The starting design is an 88-residue helical minibinder, modelled with its first two helices against a thioesterase domain-containing protein from Flavobacteriales.

Target: MYTLNIKYIDIGINTLVAKMLVSKKLLQPMGYLHGGATIALAESVGSALSIINLNQNNLNVFNIEISANHIRNVRNGIIFANSKIIHKGEKIHFIKINIYNKHKNIISFCKMTNIIIPKKKI

Starting binder: DEALRELEQRIERLMPFLKRVDEYSPEQARIIINVGESFIVYVPRKVARLARRGDEGAERLERKAEELESEFALLVKKLARRERRERQ

In silico complex, binder last:
Amino acid sequence: MYTLNIKYIDIGINTLVAKMLVSKKLLQPMGYLHGGATIALAESVGSALSIINLNQNNLNVFNIEISANHIRNVRNGIIFANSKIIHKGEKIHFIKINIYNKHKNIISFCKMTNIIIPKKKI
Amino acid sequence: DEALRELEQRIERLMPFLKRVDEYSPEQARIIINVGESFIVYVPRKVARLARRGDEGAERLERKAEELESEFALLVKKLARRERRERQ
Repeated sequence: MYTLNIKYIDIGINTLVAKMLVSKKLLQPMGYLHGGATIALAESVGSALSIINLNQNNLNVFNIEISANHIRNVRNGIIFANSKIIHKGEKIHFIKINIYNKHKNIISFCKMTNIIIPKKKI
Repeated sequence: DEALRELEQRIERLMPFLKRVDEYSPEQARIIINVGESFIVYVPRKVARLARRGDEGAERLERKAEELESEFALLVKKLARRERRERQ
């Protein structure tokens, strides 16, 4: 399985920003970035944001819902995903992710829900 | 310069995370290292470019770069030691 080569480039208290190159392998047949790749970028940065915000070592993050509204098609270049925790509960994180191009044009609005559960010891 | 100010602000946001290296799980540390990697090559090159032009920002950015590199190196070394122990 090919990696998406997602890089994290900026971190704040409740924020994490990632970038990803739109390579030819990520394009659907009409030559635009596949919506699934966009969702994978959002899920990656949102889950990493939850992980950074864990307060114990024995916890796992599990994404239970992700939704995306795709506004703009993309063919190439670098895209950015800005994630922000909008609710940080003990067992649940709600996260908003805006995906945009180098010109700051919105590509997708995403939201995701992560649950925080203990790791199994055995 | 707006680009220089933005870069400095990103470094300032990252630094507290690097300074808390002992408080992170290996998984958290790997994410922070990924963020830091975006600066390690770029910032020294930017400092050199500013210095050649005599830009006053070069010295300020250089001090931030030295602190960043020091903290980043400690985090990377700690994660590498932890991973070697887990394999043994």

Helix 1 lies along a target strand, where the binder's Arg10 and Arg13 meet target Asp10, and its Leu14 and Phe17 cover target Ile11. Helix 2 spans that strand and a target helix bearing Ala48, Ile51 and Ile52. All structures and outcomes here come from computation, not from an assay.

Each mutant is compared with the baseline, the best design so far. Residues belong to the binder unless marked as the target's.

## Mutant 1

Problem: What do Leu14→Arg, Ile32→His and Ser38→Asn do?

Solution: They are predicted to diminish binding greatly, and no reliable pose emerges. Leu14 and Ile32 originally touch target Ile11 and Ile52, greasy side chains that may be poor partners for arginine and histidine.

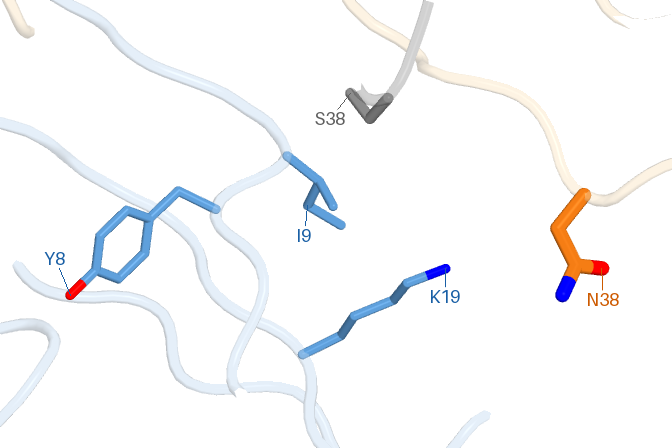
Ser38→Asn overlaid on the earlier pose, with the old side chain gray, the new one orange, and target Tyr8, Ile9 and Lys19 blue. The close-ups each come from a single predicted structure, whose polar contacts are dashed; the discussion ignores those that don't recur across predictions.

## Mutant 2

Problem: How do Arg10→Tyr, Phe17→Arg, Glu27→Thr and Gln28→Glu fare?

Solution: This mutant is far less likely to bind, by the model, and its placement is uncertain. Charges replace Phe17, over target Ile11 and Gly12, and Gln28, whose amide donates hydrogen bonds to the target backbone. Charged glutamate cannot donate these.

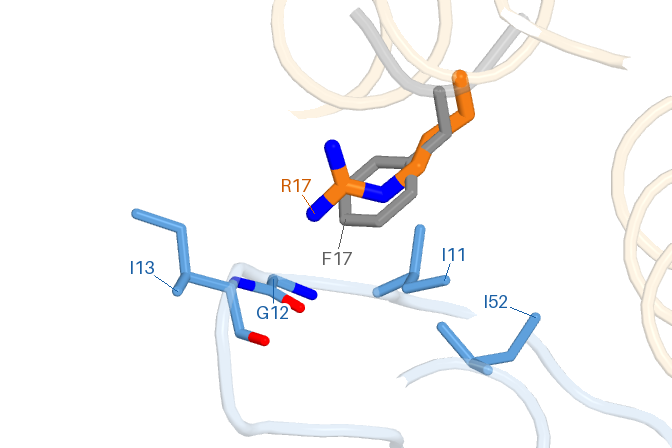
Phe17→Arg overlaid on the earlier pose, with target Ile11, Gly12, Ile13 and Ile52.

## Mutant 3

Problem: What follows from Asp1→Ser, Leu4→Val and Asn34→Glu?

Solution: The modelled interface improves, and this becomes the baseline. Glu34 still rests against target Tyr8, but the hydrogen bond to that residue's backbone passes from position 34 to Ser38, and Ile31 loses touch with it. Positions 1 and 4 make no lasting contact. These changes do not clearly explain the gain.

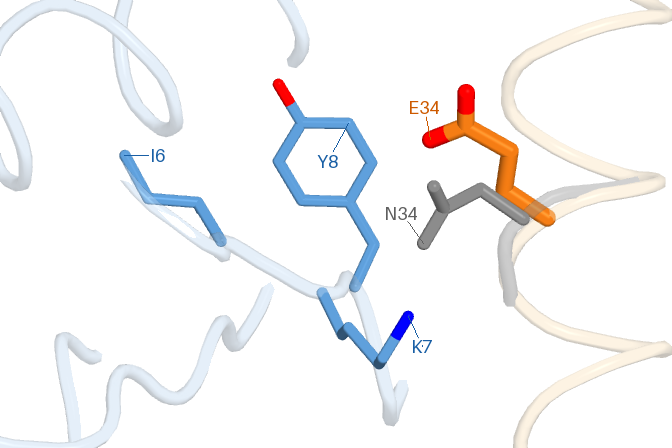
Asn34→Glu with target Ile6, Lys7 and Tyr8.

## Mutant 4

Problem: What happens with Ser25→Tyr, Glu27→Val and Ser38→Leu?

Solution: Predicted binding is much worse, although Tyr25, in a loop, adds contacts with target Gln56 and Asn57. Val27 keeps to target Ile51 and Leu38 to target Ile9, but leucine lacks the hydroxyl for Ser38's bond to the target Tyr8 backbone, a possible cost.

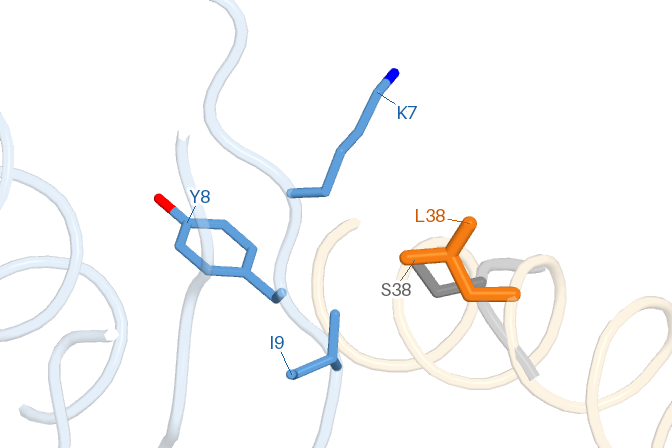
Ser38→Leu with target Lys7, Tyr8 and Ile9.

## Mutant 5

Problem: How does the binder respond to Arg10→Leu, Phe17→Leu and Gln28→Leu?

Solution: The modelled interface deteriorates sharply, and the binder sits differently. The bonds from Arg10 and Gln28 to the target backbone vanish. Leu10 takes Phe17's place on target Ile11 and Gly12, while Leu17 moves to target Ile52. The lost bonds may help align the helices.

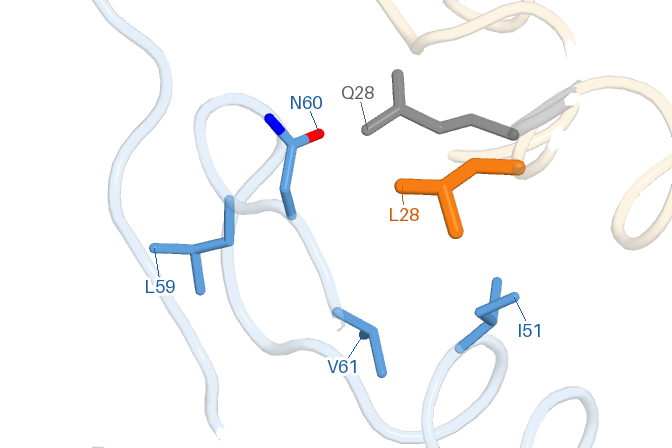
Gln28→Leu with target Ile51, Leu59, Asn60 and Val61, the old binder overlaid on the new pose.

## Mutant 6

Problem: What comes of Arg10→Tyr, Leu14→Ile and Gln28→Trp?

Solution: The mutant is predicted to bind far worse, with no dependable pose. Baseline Gln28 bonds to the backbone of target Ile51, Ile52 and Leu54, at a helix end where tryptophan may be too bulky. The helix 1 edits could also contribute.

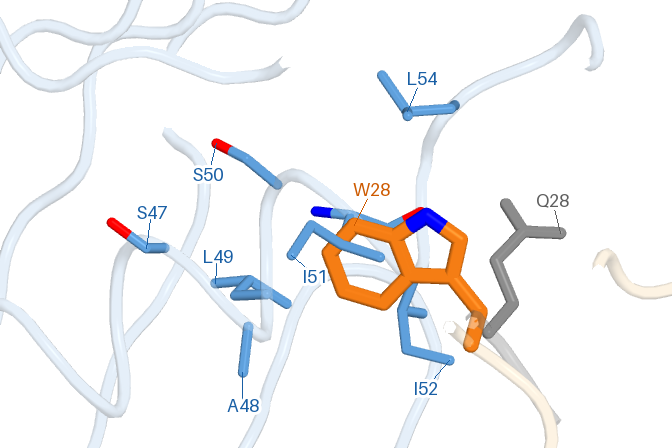
Gln28→Trp overlaid on the earlier pose, with target Ala48, Ile51, Ile52 and Leu54.

## Mutant 7

Problem: What is the effect of Leu14→His, Met15→Lys and Ile32→Leu?

Solution: They are predicted to diminish binding. His14 touches target Asp10 as well as Ile11, and position 15 stays off the interface. Leu32 still meets target Ile52, but Gln28 loses its bond there, perhaps because leucine's different branching nudges helix 2.

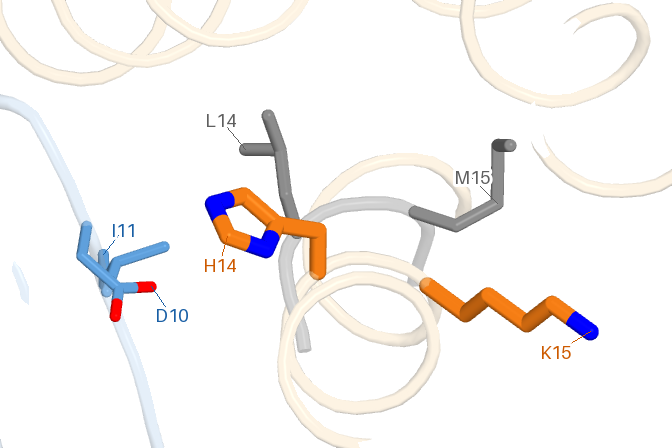
Leu14→His and Met15→Lys with target Asp10 and Ile11.

## Mutant 8

Problem: Where do Arg10→Phe, Glu27→Phe, Ile31→Val and Tyr42→Lys lead?

Solution: Binding becomes much less likely, by the model, which cannot place the binder with confidence. Phenylalanine cannot reproduce Arg10's bond to the target Ile9 backbone, and valine may underfill Ile31's space among target Leu16, Ala48 and Ile51.

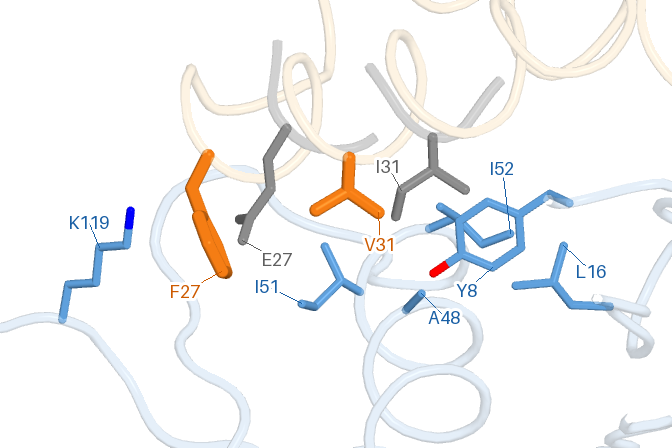
Ile31→Val and Glu27→Phe with target Tyr8, Leu16, Ala48, Ile51 and Lys119.

## Mutant 9

Problem: What about Arg13→Leu, Gln28→Phe, Glu34→Tyr and Ser38→Tyr?

Solution: Predicted binding falls steeply, leaving no trustworthy pose. The edits remove Arg13's salt bridge to target Asp10 and Gln28's hydrogen-bonding amide. Three new rings may also crowd the contact face of helix 2.

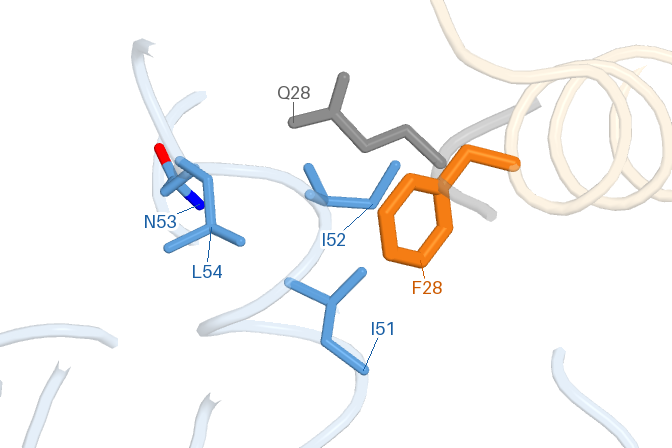
Gln28→Phe overlaid on the earlier pose, with target Ile51, Ile52, Asn53 and Leu54.

## Mutant 10

Problem: How do Arg10→Ala, Arg13→Asn, Gln28→Ile and Ile32→Pro play out?

Solution: The modelled interface deteriorates greatly. Target Asp10 loses both arginine partners, and Ile28 lies against target Ile51 and Ile52 without glutamine's hydrogen bonds. Pro32 only grazes target Ile52 and may distort helix 2.

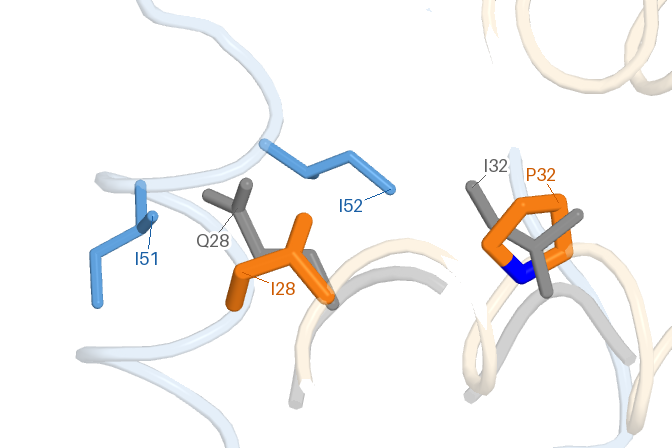
Gln28→Ile and Ile32→Pro with target Ile51 and Ile52, the old binder overlaid on the new pose.

## Mutant 11

Problem: What results from Leu14→His, Ile32→Leu, Leu74→Glu and Arg85→Glu?

Solution: This combination is predicted to bind much worse. His14 gains a hydrogen bond to target Asp10, but position 32 leaves target Ile52. The helix 3 edits make no lasting target contact, so any effect, perhaps on folding or overall charge, would be indirect.

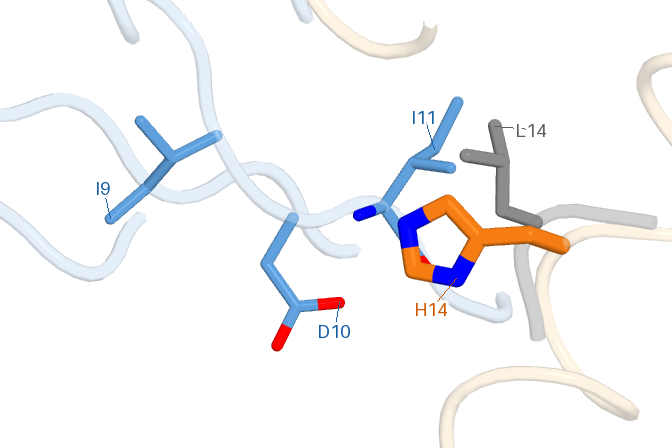
Leu14→His with target Ile9, Asp10 and Ile11.

## Mutant 12

Problem: What changes with Arg13→Ile, Phe17→Gln and Glu34→Gly?

Solution: By the model, binding is far less likely, and the pose shifts. Arg10 takes over Arg13's salt bridge to target Asp10, but Gln17 leaves target Ile11 and Gly12 for a bond to the target Ile52 backbone. Gly34 scarcely reaches target Tyr8 and may loosen helix 2.

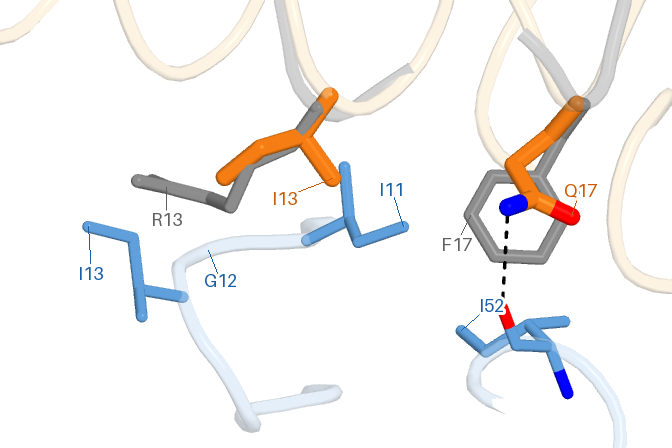
Arg13→Ile and Phe17→Gln with target Ile11, Gly12, Ile13 and Ile52, the old binder overlaid on the new pose.

## Mutant 13

Problem: How do Leu14→His, Ser38→Asn, Arg45→Ala and Leu68→Tyr fare?

Solution: They are predicted to boost binding, and all four join the baseline. His14 keeps leucine's contact with target Ile11 and adds hydrogen bonds to that residue's backbone and to target Asp10. Asn38 stays on target Ile9 without serine's bond to target Tyr8, and Glu27 trades target Ile51 for a salt bridge with target Lys119. Positions 45 and 68 remain off the interface.

Histidine plausibly suits this partly polar, partly greasy site, yet His14 and Asn38 both appear in losing mutants too, so the credit belongs to the set.

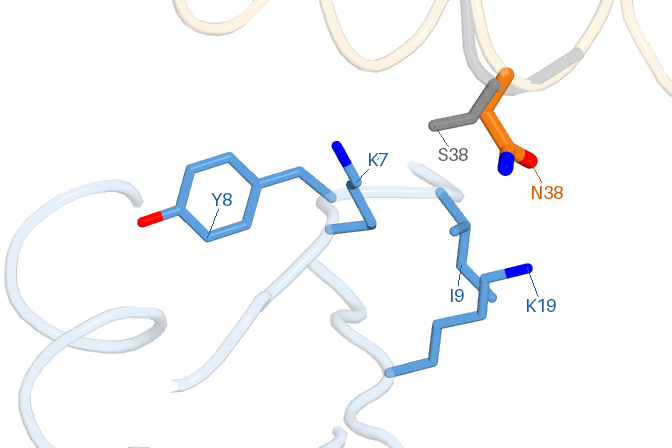
Ser38→Asn with target Lys7, Tyr8, Ile9 and Lys19.

## Mutant 14

Problem: What do Glu27→Arg, Ile32→Leu, Glu34→Leu and Tyr42→Phe bring?

Solution: The modelled interface deteriorates badly. Arg27 puts a positive charge beside target Lys119, probably turning attraction into repulsion. Leu34 lacks Glu34's contact with target Lys7 and its bond to the target Tyr8 backbone. Leu32 reaches target Ile52, while position 42 stays peripheral.

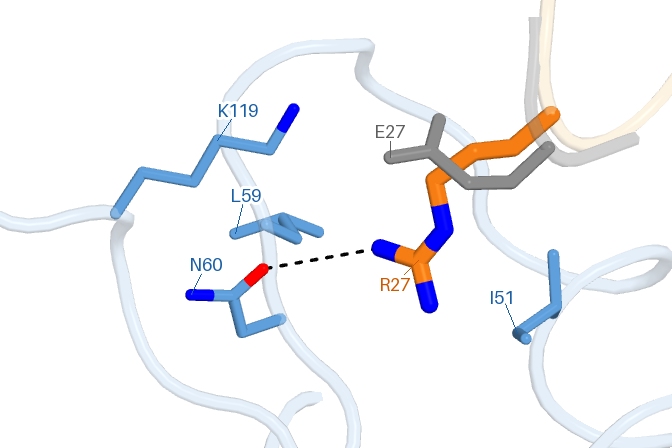
Glu27→Arg with target Ile51, Leu59, Asn60 and Lys119.

## Mutant 15

Problem: What follows from Arg20→Asn, Ser25→Pro, Glu34→Val and Val35→Ala?

Solution: The edits are predicted to diminish binding severely, and the pose is unresolved. Baseline Glu34 and Val35 both lean on target Tyr8, which shorter side chains may leave uncovered. The two loop positions only brush the target, though proline could reshape the turn.

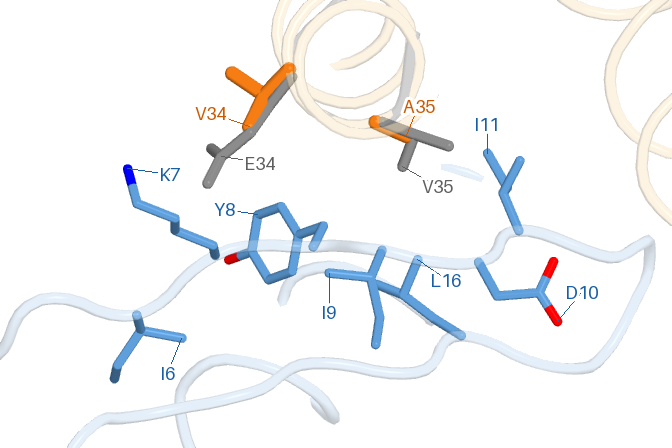
Val35→Ala and Glu34→Val with target Lys7, Tyr8, Ile9 and Ile11.

## Mutant 16

Problem: What happens with Arg10→Ile, Phe17→Tyr and Glu34→Leu?

Solution: This mutant is predicted to bind far worse and has no convincing placement. It gives up a positive charge near target Asp10 and the carboxylate that bonds to target Tyr8. Tyrosine's hydroxyl may also fit poorly against target Ile11 and Gly12.

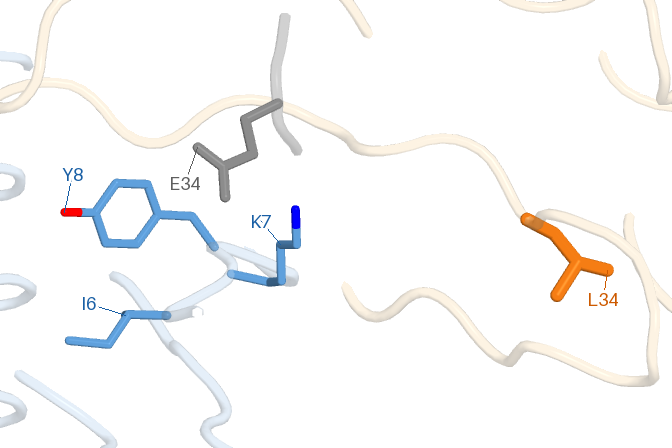
Glu34→Leu overlaid on the earlier pose, with target Ile6, Lys7 and Tyr8.

## The resulting design

Mutant 13 is the overall best and is predicted to bind better than the start. It carries Asp1→Ser, Leu4→Val, Leu14→His, Asn34→Glu, Ser38→Asn, Arg45→Ala and Leu68→Tyr.

Final binder: SEAVRELEQRIERHMPFLKRVDEYSPEQARIIIEVGENFIVYVPAKVARLARRGDEGAERLERKAEEYESEFALLVKKLARRERRERQ

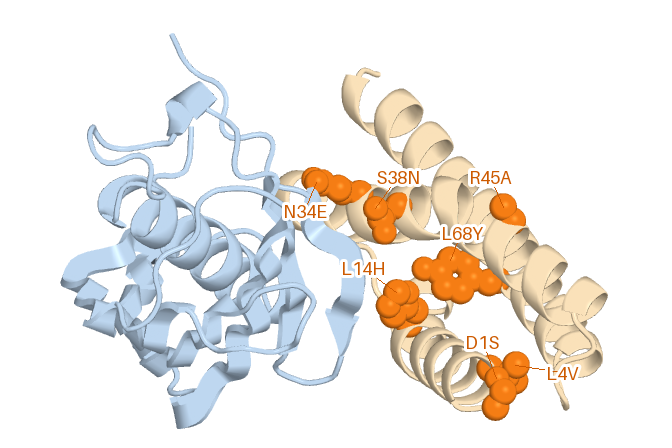
The final complex, with the target pale blue, the binder pale orange and side chains that differ from the start as orange spheres.

## What the target wants

No edit is tested alone, so each preference is an inference. On helix 1, the predictions favor arginines at 10 and 13 beside target Asp10, and phenylalanine at 17 over target Ile11 and Gly12. Position 14 covers target Ile11 with leucine or histidine, and histidine can add hydrogen bonds.

On helix 2, they favor glutamine at 28 to bond with the backbone at the end of the target helix, and glutamate at 27 near target Lys119. Ile31 fills the hydrophobic patch between the target's strands and helix, while Glu34 and Val35 hold target Tyr8. A small polar residue at 38 sits beside target Ile9.

The predictions disfavor removing the arginines, replacing Phe17 or Gln28, placing a positive charge at 27, and putting large hydrophobic residues at 34 or 38. Every mutant that replaces Ile32, even with leucine, is also predicted to bind worse.